Client: Which surface of the target is the binder meant to cover?

Consultant: A helical surface, mostly near the C-terminal end, of a DUF4325 domain-containing protein from Methanosarcina. Nothing here is measured: all structures and effects on binding are computed predictions.

Client: The target sequence is: MGILTEERVKINVFETVGENCCVAACDGQKVYDIITAALCEDKKIEVSFADVNELTPAFLNSAIGQLYGCFPAEQIESSLLFTDISEEDEIILKRVIERAKTYFEHAYLCRKALKDVLGGEEDA

The starting minibinder, our first template, is: SLSPRAVRVIRRLLDALADADYGALARAYYDEIKRLFDEGKLTKASFAELLLRYMKAMKEGYEAEFN

Predicted structure:
């Protein structure tokens, strides 16, 4: 069985935000919206940070961290490729991702435990 | 009812979650209240209340990190 969906969406962060300083959460949301649309279609996504001079944890959490609340980590990590990112910014991105995974995984675990205690329904 | 030791552990974990990194501490807190519930030492209501308090503290700490 080969790959059924091979279309690749390339997101240029600078072009999406319209400037070279990516610091605001609202600008991160613009990137998030494009990524979620592509993930819903089972597409692969390349996110390029070419020409971006400044990235913040707030921007990266809004653009990337939030994905872990809506999609399985396996899908995100198999579908997203980050390119043209500096070593310093990659460290920030990895920390943002690690914190988001921990938060959403535990939030899911807690919601499942509450559902089991209060409702008794089978796991989804 | 909870033993005094269990109450003390849970209170310390909740206080730490309000002010600290959520990684390992979050796992320890959840594991402890789950263990107590599975051992029959928490009612369903107490377990749900502790989980709701934990979820609130976890969300607030996560949001505070990125403000």
């Amino acid at each position: 069985m080969g790959i059924l969906t091979e279309e690749r969406v390339k997101i240029n962060v600078f072009e999406t935000v319209g400037e070279n300083c990516c610091v605001a959460a609202c600008d991160g949301q613009k990137v998030y919206d494009i990524i979620t649309a592509a993930l819903c279609e089972d597409k692969k996504i390349e996110v390029s940070f070419a020409d971006v001079n400044e990235l913040t944890p707030a921007f990266l959490n809004s653009a990337i961290g939030q994905l872990y609340g809506c999609f399985p980590a396996e899908q995100i990590e198999s579908s997203l490729l980050f390119t043209d990112i500096s070593e310093e910014d990659e460290i920030i991105l990895k920390r943002v991702i690690e914190r988001a995974k921990t938060y959403f995984e535990h939030a899911y675990l807690c919601r499942k435990a509450l559902k089991d205690v209060l409702g008794g329904e089978e796991d989804a | 009812s909870l033993s005094p030791r269990a109450v003390r552990v849970i209170r310390r974990l909740l206080d730490a979650l309000a002010d600290a990194d959520y990684g390992a501490l979050a796992r320890a807190y959840y594991d402890e209240i789950k263990r107590l519930f599975d051992e029959g030492k928490l009612t369903k209501a107490s377990f749900a209340e502790l989980l709701l308090r934990y979820m609130k503290a976890m969300k607030e700490g996560y949001e505070a990190e990125f403000n």

Does Met58Ile/Phe66Ser, in the binder's third helix, reduce its predicted hold on the target?

Consultant: The template has no reliable docking position, so neither old residue has known partners. The predicted hold is about the same. A branched side chain at 58 and a small polar one at 66 leave the placement uncertain, and the template stays.

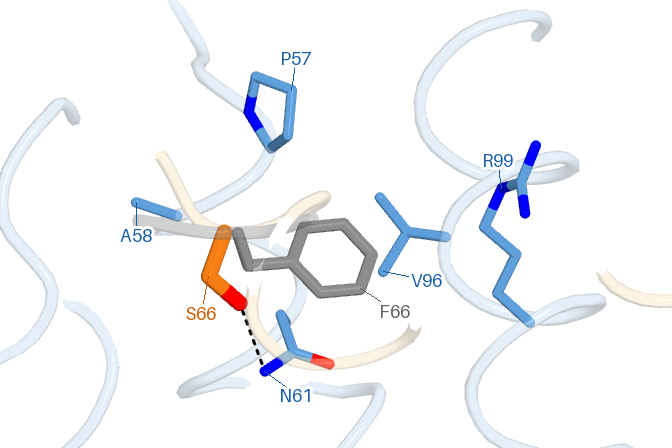
Phe66Ser near target Pro57, Ala58 and Asn61, with the old side chain gray, the new one orange and target residues blue. These views use one predicted model apiece and draw its polar contacts as dashes; a bond that most other predictions lack is treated as absent in the text.

Client: I'm curious whether Glu65Asp, in the same helix and also without assigned contacts, leaves the target more firmly bound in the model.

Consultant: No, about as firmly. Shortening the side chain while keeping its charge produces no dependable complex.

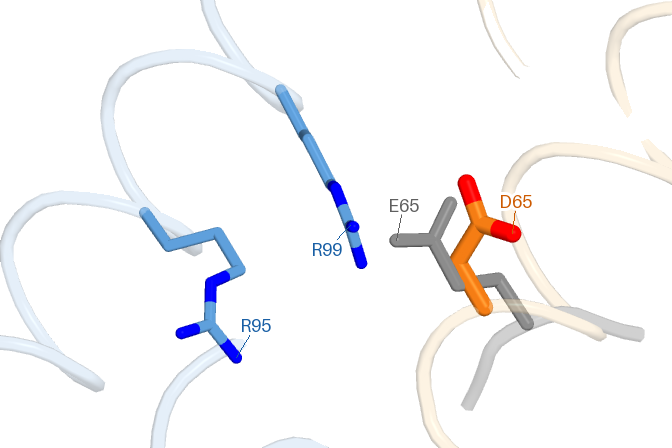
Glu65Asp near target Arg95 and Arg99.

Client: Phe66 still has no known partner. How should Phe66Thr be ranked against the template?

Consultant: Level with it in predicted binding. Threonine, like serine, leaves the binder unplaced, so neither candidate says much about what this position needs.

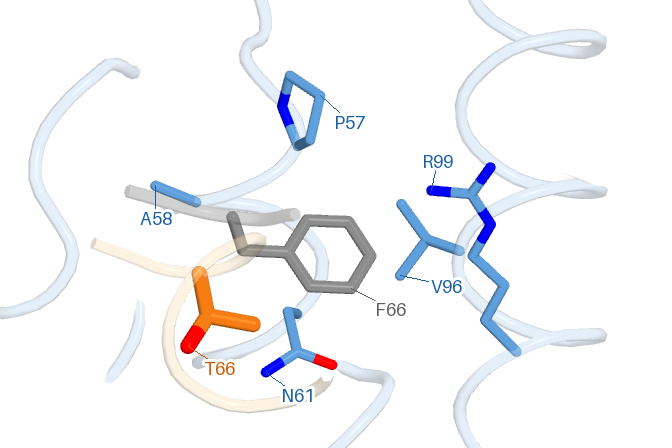
Phe66Thr near target Pro57, Ala58 and Asn61.

Client: How does Arg27Lys, at a second-helix position with no established contacts, alter recognition of the target?

Consultant: Predicted recognition is essentially unchanged. One positive side chain replaces another, and docking remains uncertain.

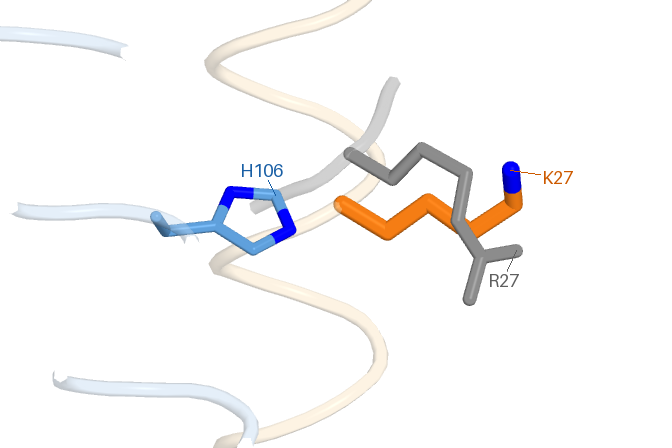
Arg27Lys with target His106.

Client: Tell me whether Met58Arg, again with no contacts known for the methionine, makes predicted binding better or worse.

Consultant: Far better, and this candidate becomes the template. The binder now has a defined position, with Arg58 lying against target Tyr103 and His106 and hydrogen bonding to the histidine. Arginine probably suits these rings because it combines a long chain for packing with a polar tip, which methionine and isoleucine lack.

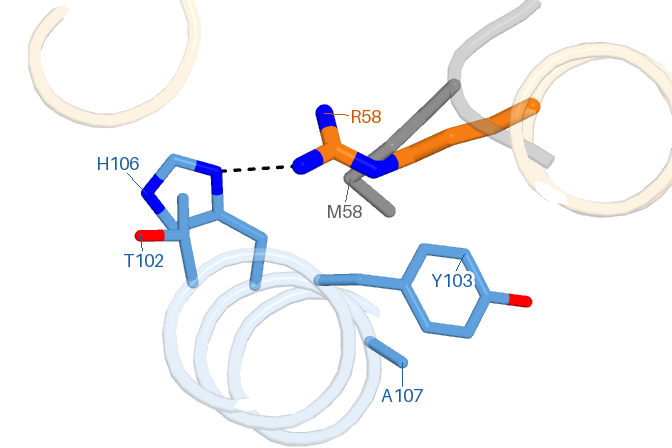
Met58Arg among target Thr102, Tyr103, His106 and Ala107.

Client: Would Ser3Tyr/Leu51Trp be expected to raise or lower binding? The binder's Ser3, in a loop, grazes target Glu122, while third-helix Leu51 rests on target Cys110 and Leu114.

Consultant: Lower it, most likely by a lot. The complex is no longer well defined. Tryptophan may be too bulky for the space leucine fills, although the tyrosine could also contribute.

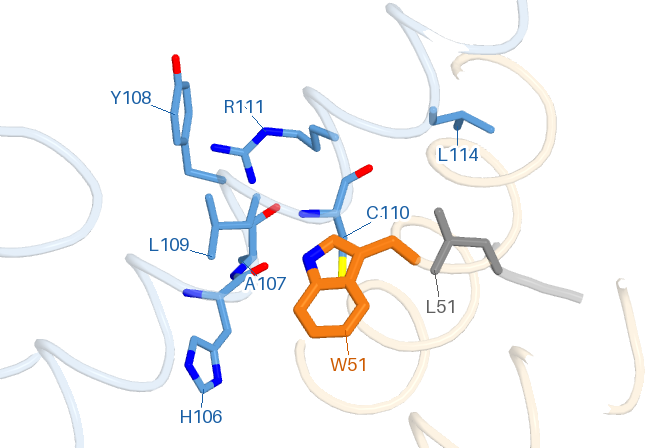
Leu51Trp overlaid on the template's pose, near target Cys110, Arg111 and Leu114.

Client: One turn along, the binder's Met55 also sits against target Cys110. Does Met55Phe reduce the hold?

Consultant: Yes, the predicted hold falls sharply, and no clear docking remains. Both residues are hydrophobic, so shape is the likelier issue: methionine can bend to fit where a rigid ring may not.

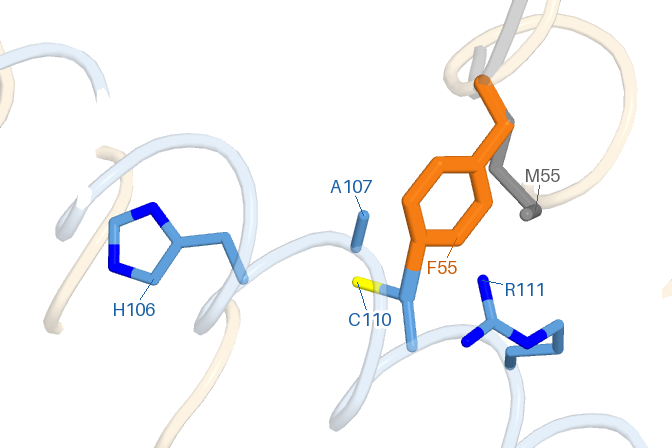
Met55Phe near target Ala107, Cys110 and Arg111.

Client: The binder's loop residue Tyr22 leans on target Arg99 and Tyr103, and its third-helix Tyr54 on target Cys110. Does Tyr22Trp/Tyr54Glu leave the target more firmly bound in the model?

Consultant: No, much less firmly, with no trustworthy placement. A charge beside the largely nonpolar cysteine could be costly, as could a larger ring at 22, but their effects cannot be separated.

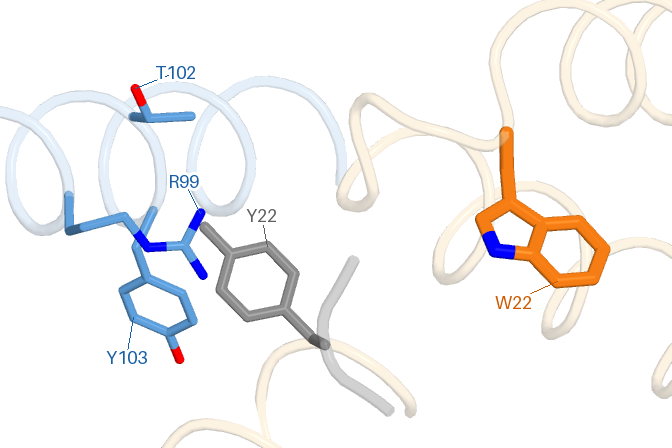
Tyr22Trp overlaid on the template's pose, near target Arg99, Thr102 and Tyr103.

Client: How should Ala16Glu/Met55Trp be ranked? Ala16, in the binder's first helix, brushes target His106 and Leu109, and Met55 meets target Cys110.

Consultant: Far below the template in predicted binding, and without a settled position. This fits the idea that rings are unwelcome at 55, though the added glutamate may share responsibility.

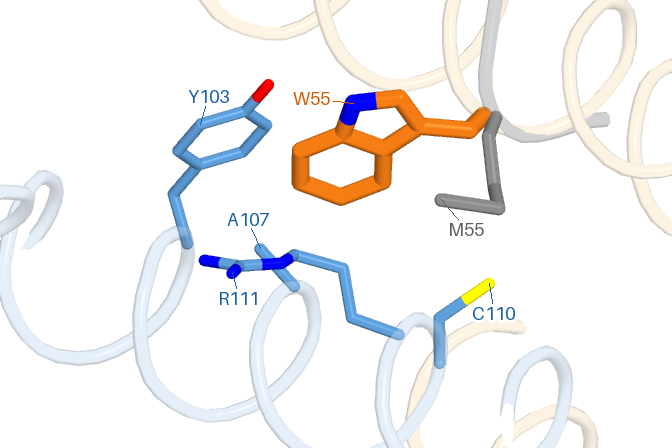
Met55Trp near target Ala107, Cys110 and Arg111.

Client: Leu17, in the binder's first helix, nestles against target His106 and Cys110. How does Leu17Gln alter recognition?

Consultant: Predicted recognition worsens greatly, and the docking becomes unreliable. Glutamine is of similar size but polar, which suggests that this spot needs nonpolar packing.

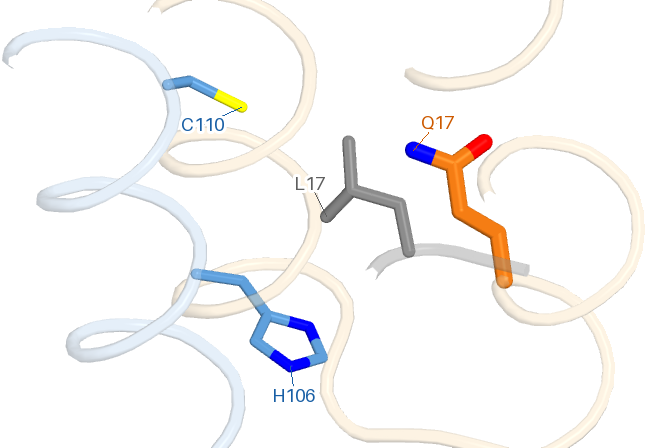
Leu17Gln overlaid on the template's pose, near target His106 and Cys110.

Client: The binder's Lys44, early in the third helix, only skims target Val117 and Leu118. Tell me whether Lys44Met is predicted to bind better or worse.

Consultant: Much worse, with no dependable complex. Those light contacts do not explain it, since methionine would seem a reasonable match for two hydrophobic neighbours.

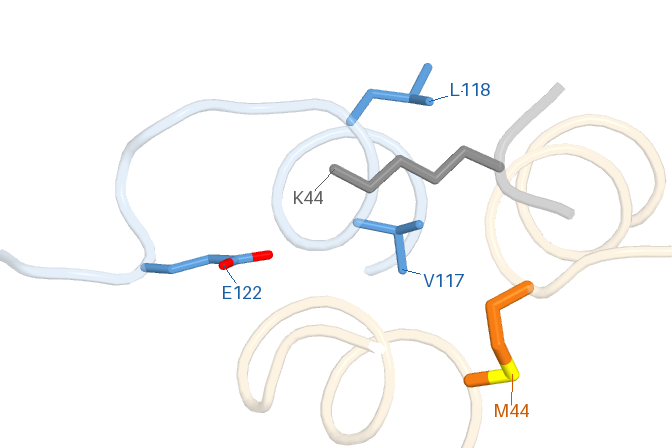
Lys44Met overlaid on the template's pose, near target Val117, Leu118 and Glu122.

Client: Would Val9Ala be expected to raise or lower binding? This first-helix valine fits against target Ala113, Asp116 and Val117.

Consultant: Lower it, most likely steeply. The model cannot place this candidate with confidence. Alanine is probably too short to fill the space between the binder and target helices.

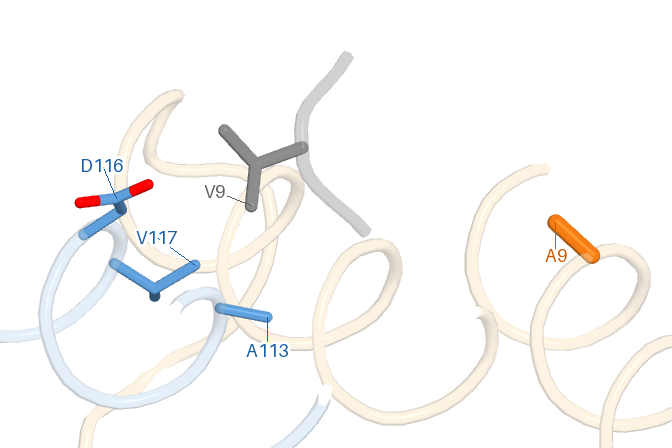
Val9Ala overlaid on the template's pose, near target Ala113, Asp116 and Val117.

Client: The binder's first-helix Ala6 touches target Val117. Its third-helix Tyr62 hydrogen bonds to target Asn61 and lies against Arg99, Ala100 and Tyr103. Does Ala6Gln/Tyr62His reduce the hold?

Consultant: Yes, the predicted hold is greatly reduced, and the placement is lost. Glutamine may crowd the valine, or histidine may fall short of tyrosine's reach. Either could account for it.

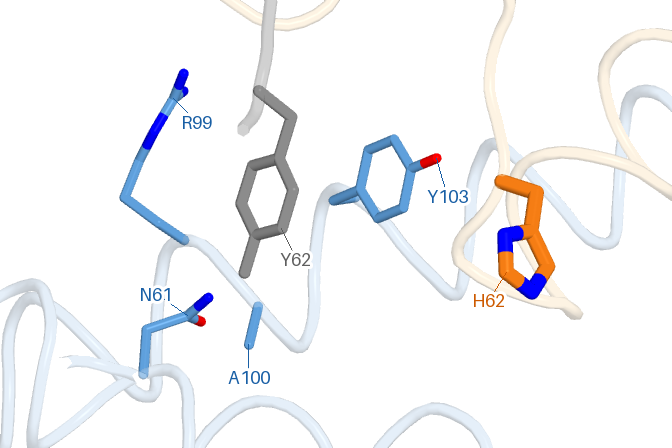
Tyr62His overlaid on the template's pose, near target Asn61, Arg99, Ala100 and Tyr103.

Client: I'm curious about Ile10Val, where the first-helix isoleucine presses on target Val117. Is the target more firmly bound in the model?

Consultant: No, far less firmly. Val10 makes no lasting contact, and the binder shifts. Its Ala18 now meets target His106, but Ala6 leaves target Val117, and Val9 leaves target Ala113 and Asp116. One extra methyl group apparently helps seat this end of the helix.

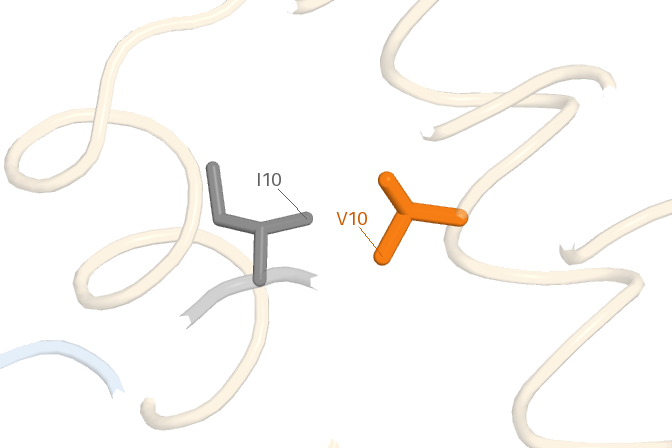
Ile10Val with the old binder overlaid on the new pose and no target residue close enough to draw.

Client: How should Tyr22Lys be ranked, given that this loop tyrosine rests on target Arg99 and Tyr103?

Consultant: Far below the template in predicted binding, with no clear docking. Lysine gives up the ring and brings a positive charge near the arginine. The earlier tryptophan candidate also fared badly, so tyrosine's particular shape may matter, though that candidate had a second substitution.

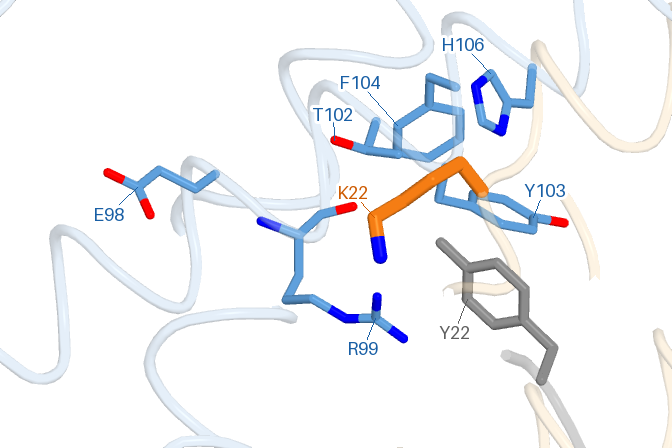
Tyr22Lys overlaid on the template's pose, near target Arg99, Tyr103 and His106.

Client: The binder's first-helix Arg5 hydrogen bonds to the backbone of target Asp116, and its third-helix Lys59 lies on target Tyr103. How does Arg5Asn/Lys59Val alter recognition?

Consultant: Predicted recognition improves, and this candidate becomes the template. Asn5 has no steady partner, and Val59 only grazes target Tyr103. Elsewhere, binder Tyr22 gains a hydrogen bond to target His106, while Arg58 trades its bond to that histidine for one to the backbone of target Tyr103 and also packs against Ala107. Binder Leu17 loses touch with target Cys110, and Tyr62 with target Ala100. The rearranged hydrogen bonds may explain the gain, but neither substitution can be credited alone.

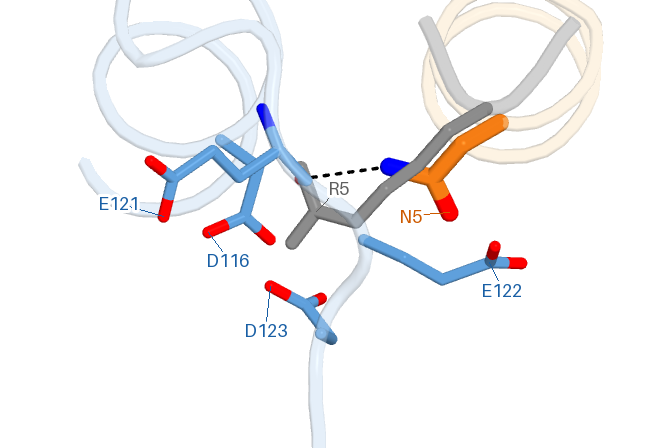
Arg5Asn near target Asp116, Glu121, Glu122 and Asp123.

Client: In this template, binder Leu17 sits on target His106, while Tyr62 bonds to target Asn61 and packs against Arg99 and Tyr103. Tell me whether Leu17Gly/Tyr62Leu is predicted to bind better or worse.

Consultant: Far worse, and the complex loses definition. Glycine removes the packing side chain and can loosen a helix, while leucine cannot supply tyrosine's hydrogen bond. Both are plausible causes.

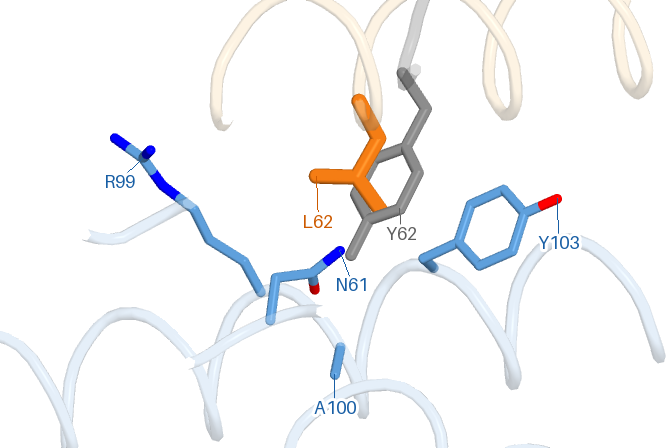
Tyr62Leu near target Asn61, Arg99, Ala100 and Tyr103.

Client: The binder's Ala20, in a loop, lightly touches target His106. Relative to the template, would Ala20Val be expected to raise or lower binding?

Consultant: Lower it, most likely. Val20 packs more fully against the histidine, so added contact does not explain the drop. Its branching might strain the loop or disturb neighbouring interactions.

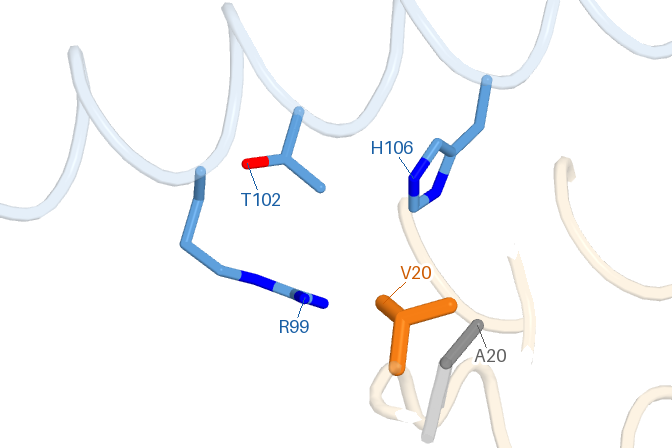
Ala20Val near target Arg99, Thr102 and His106.

Client: Which design comes out best overall?

Consultant: The one carrying Arg5Asn/Met58Arg/Lys59Val, which has a confidently modelled interface and is predicted to bind far better than the start. Its sequence is: SLSPNAVRVIRRLLDALADADYGALARAYYDEIKRLFDEGKLTKASFAELLLRYMKARVEGYEAEFN

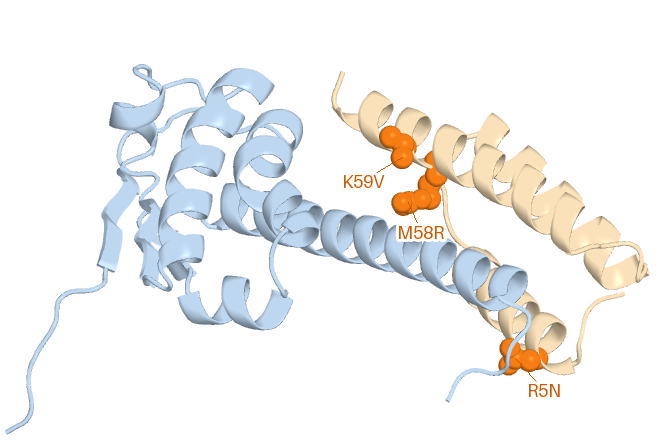
The whole final complex, with the target pale blue, the binder pale orange and side chains that differ from the start as orange spheres.

Client: What does this target want from a binder?

Consultant: Around target Tyr103 and His106, the predictions favor side chains that both pack and hydrogen bond. The binder's Arg58 is the clearest case, supported by Tyr22 and by Tyr62, which bonds to target Asn61. Nearby, binder Glu65 forms a salt bridge with target Arg99, the backbone of Asp21 bonds to that same arginine, and Phe66 covers target Pro57, Ala58 and Asn61. These last three are modelled contacts whose importance is untested in a docked template.

Along the target helix from His106 to Leu118, the predictions favor closely fitted nonpolar side chains: the binder's Val9, Ile10, Leu17 and Met55, with Ala6, Leu13, Phe47, Ala48, Leu51, Leu52 and Tyr54 completing the surface. They also favor keeping Lys44, for unclear reasons, and the small Ala20.

They weigh against shortening binder positions 9 or 10, making 17 polar, putting lysine at 22, or placing a ring at 55. Extra bulk at 6 or 51, a charge at 54 and replacing Tyr62 also look unfavorable, though that evidence comes only from paired substitutions.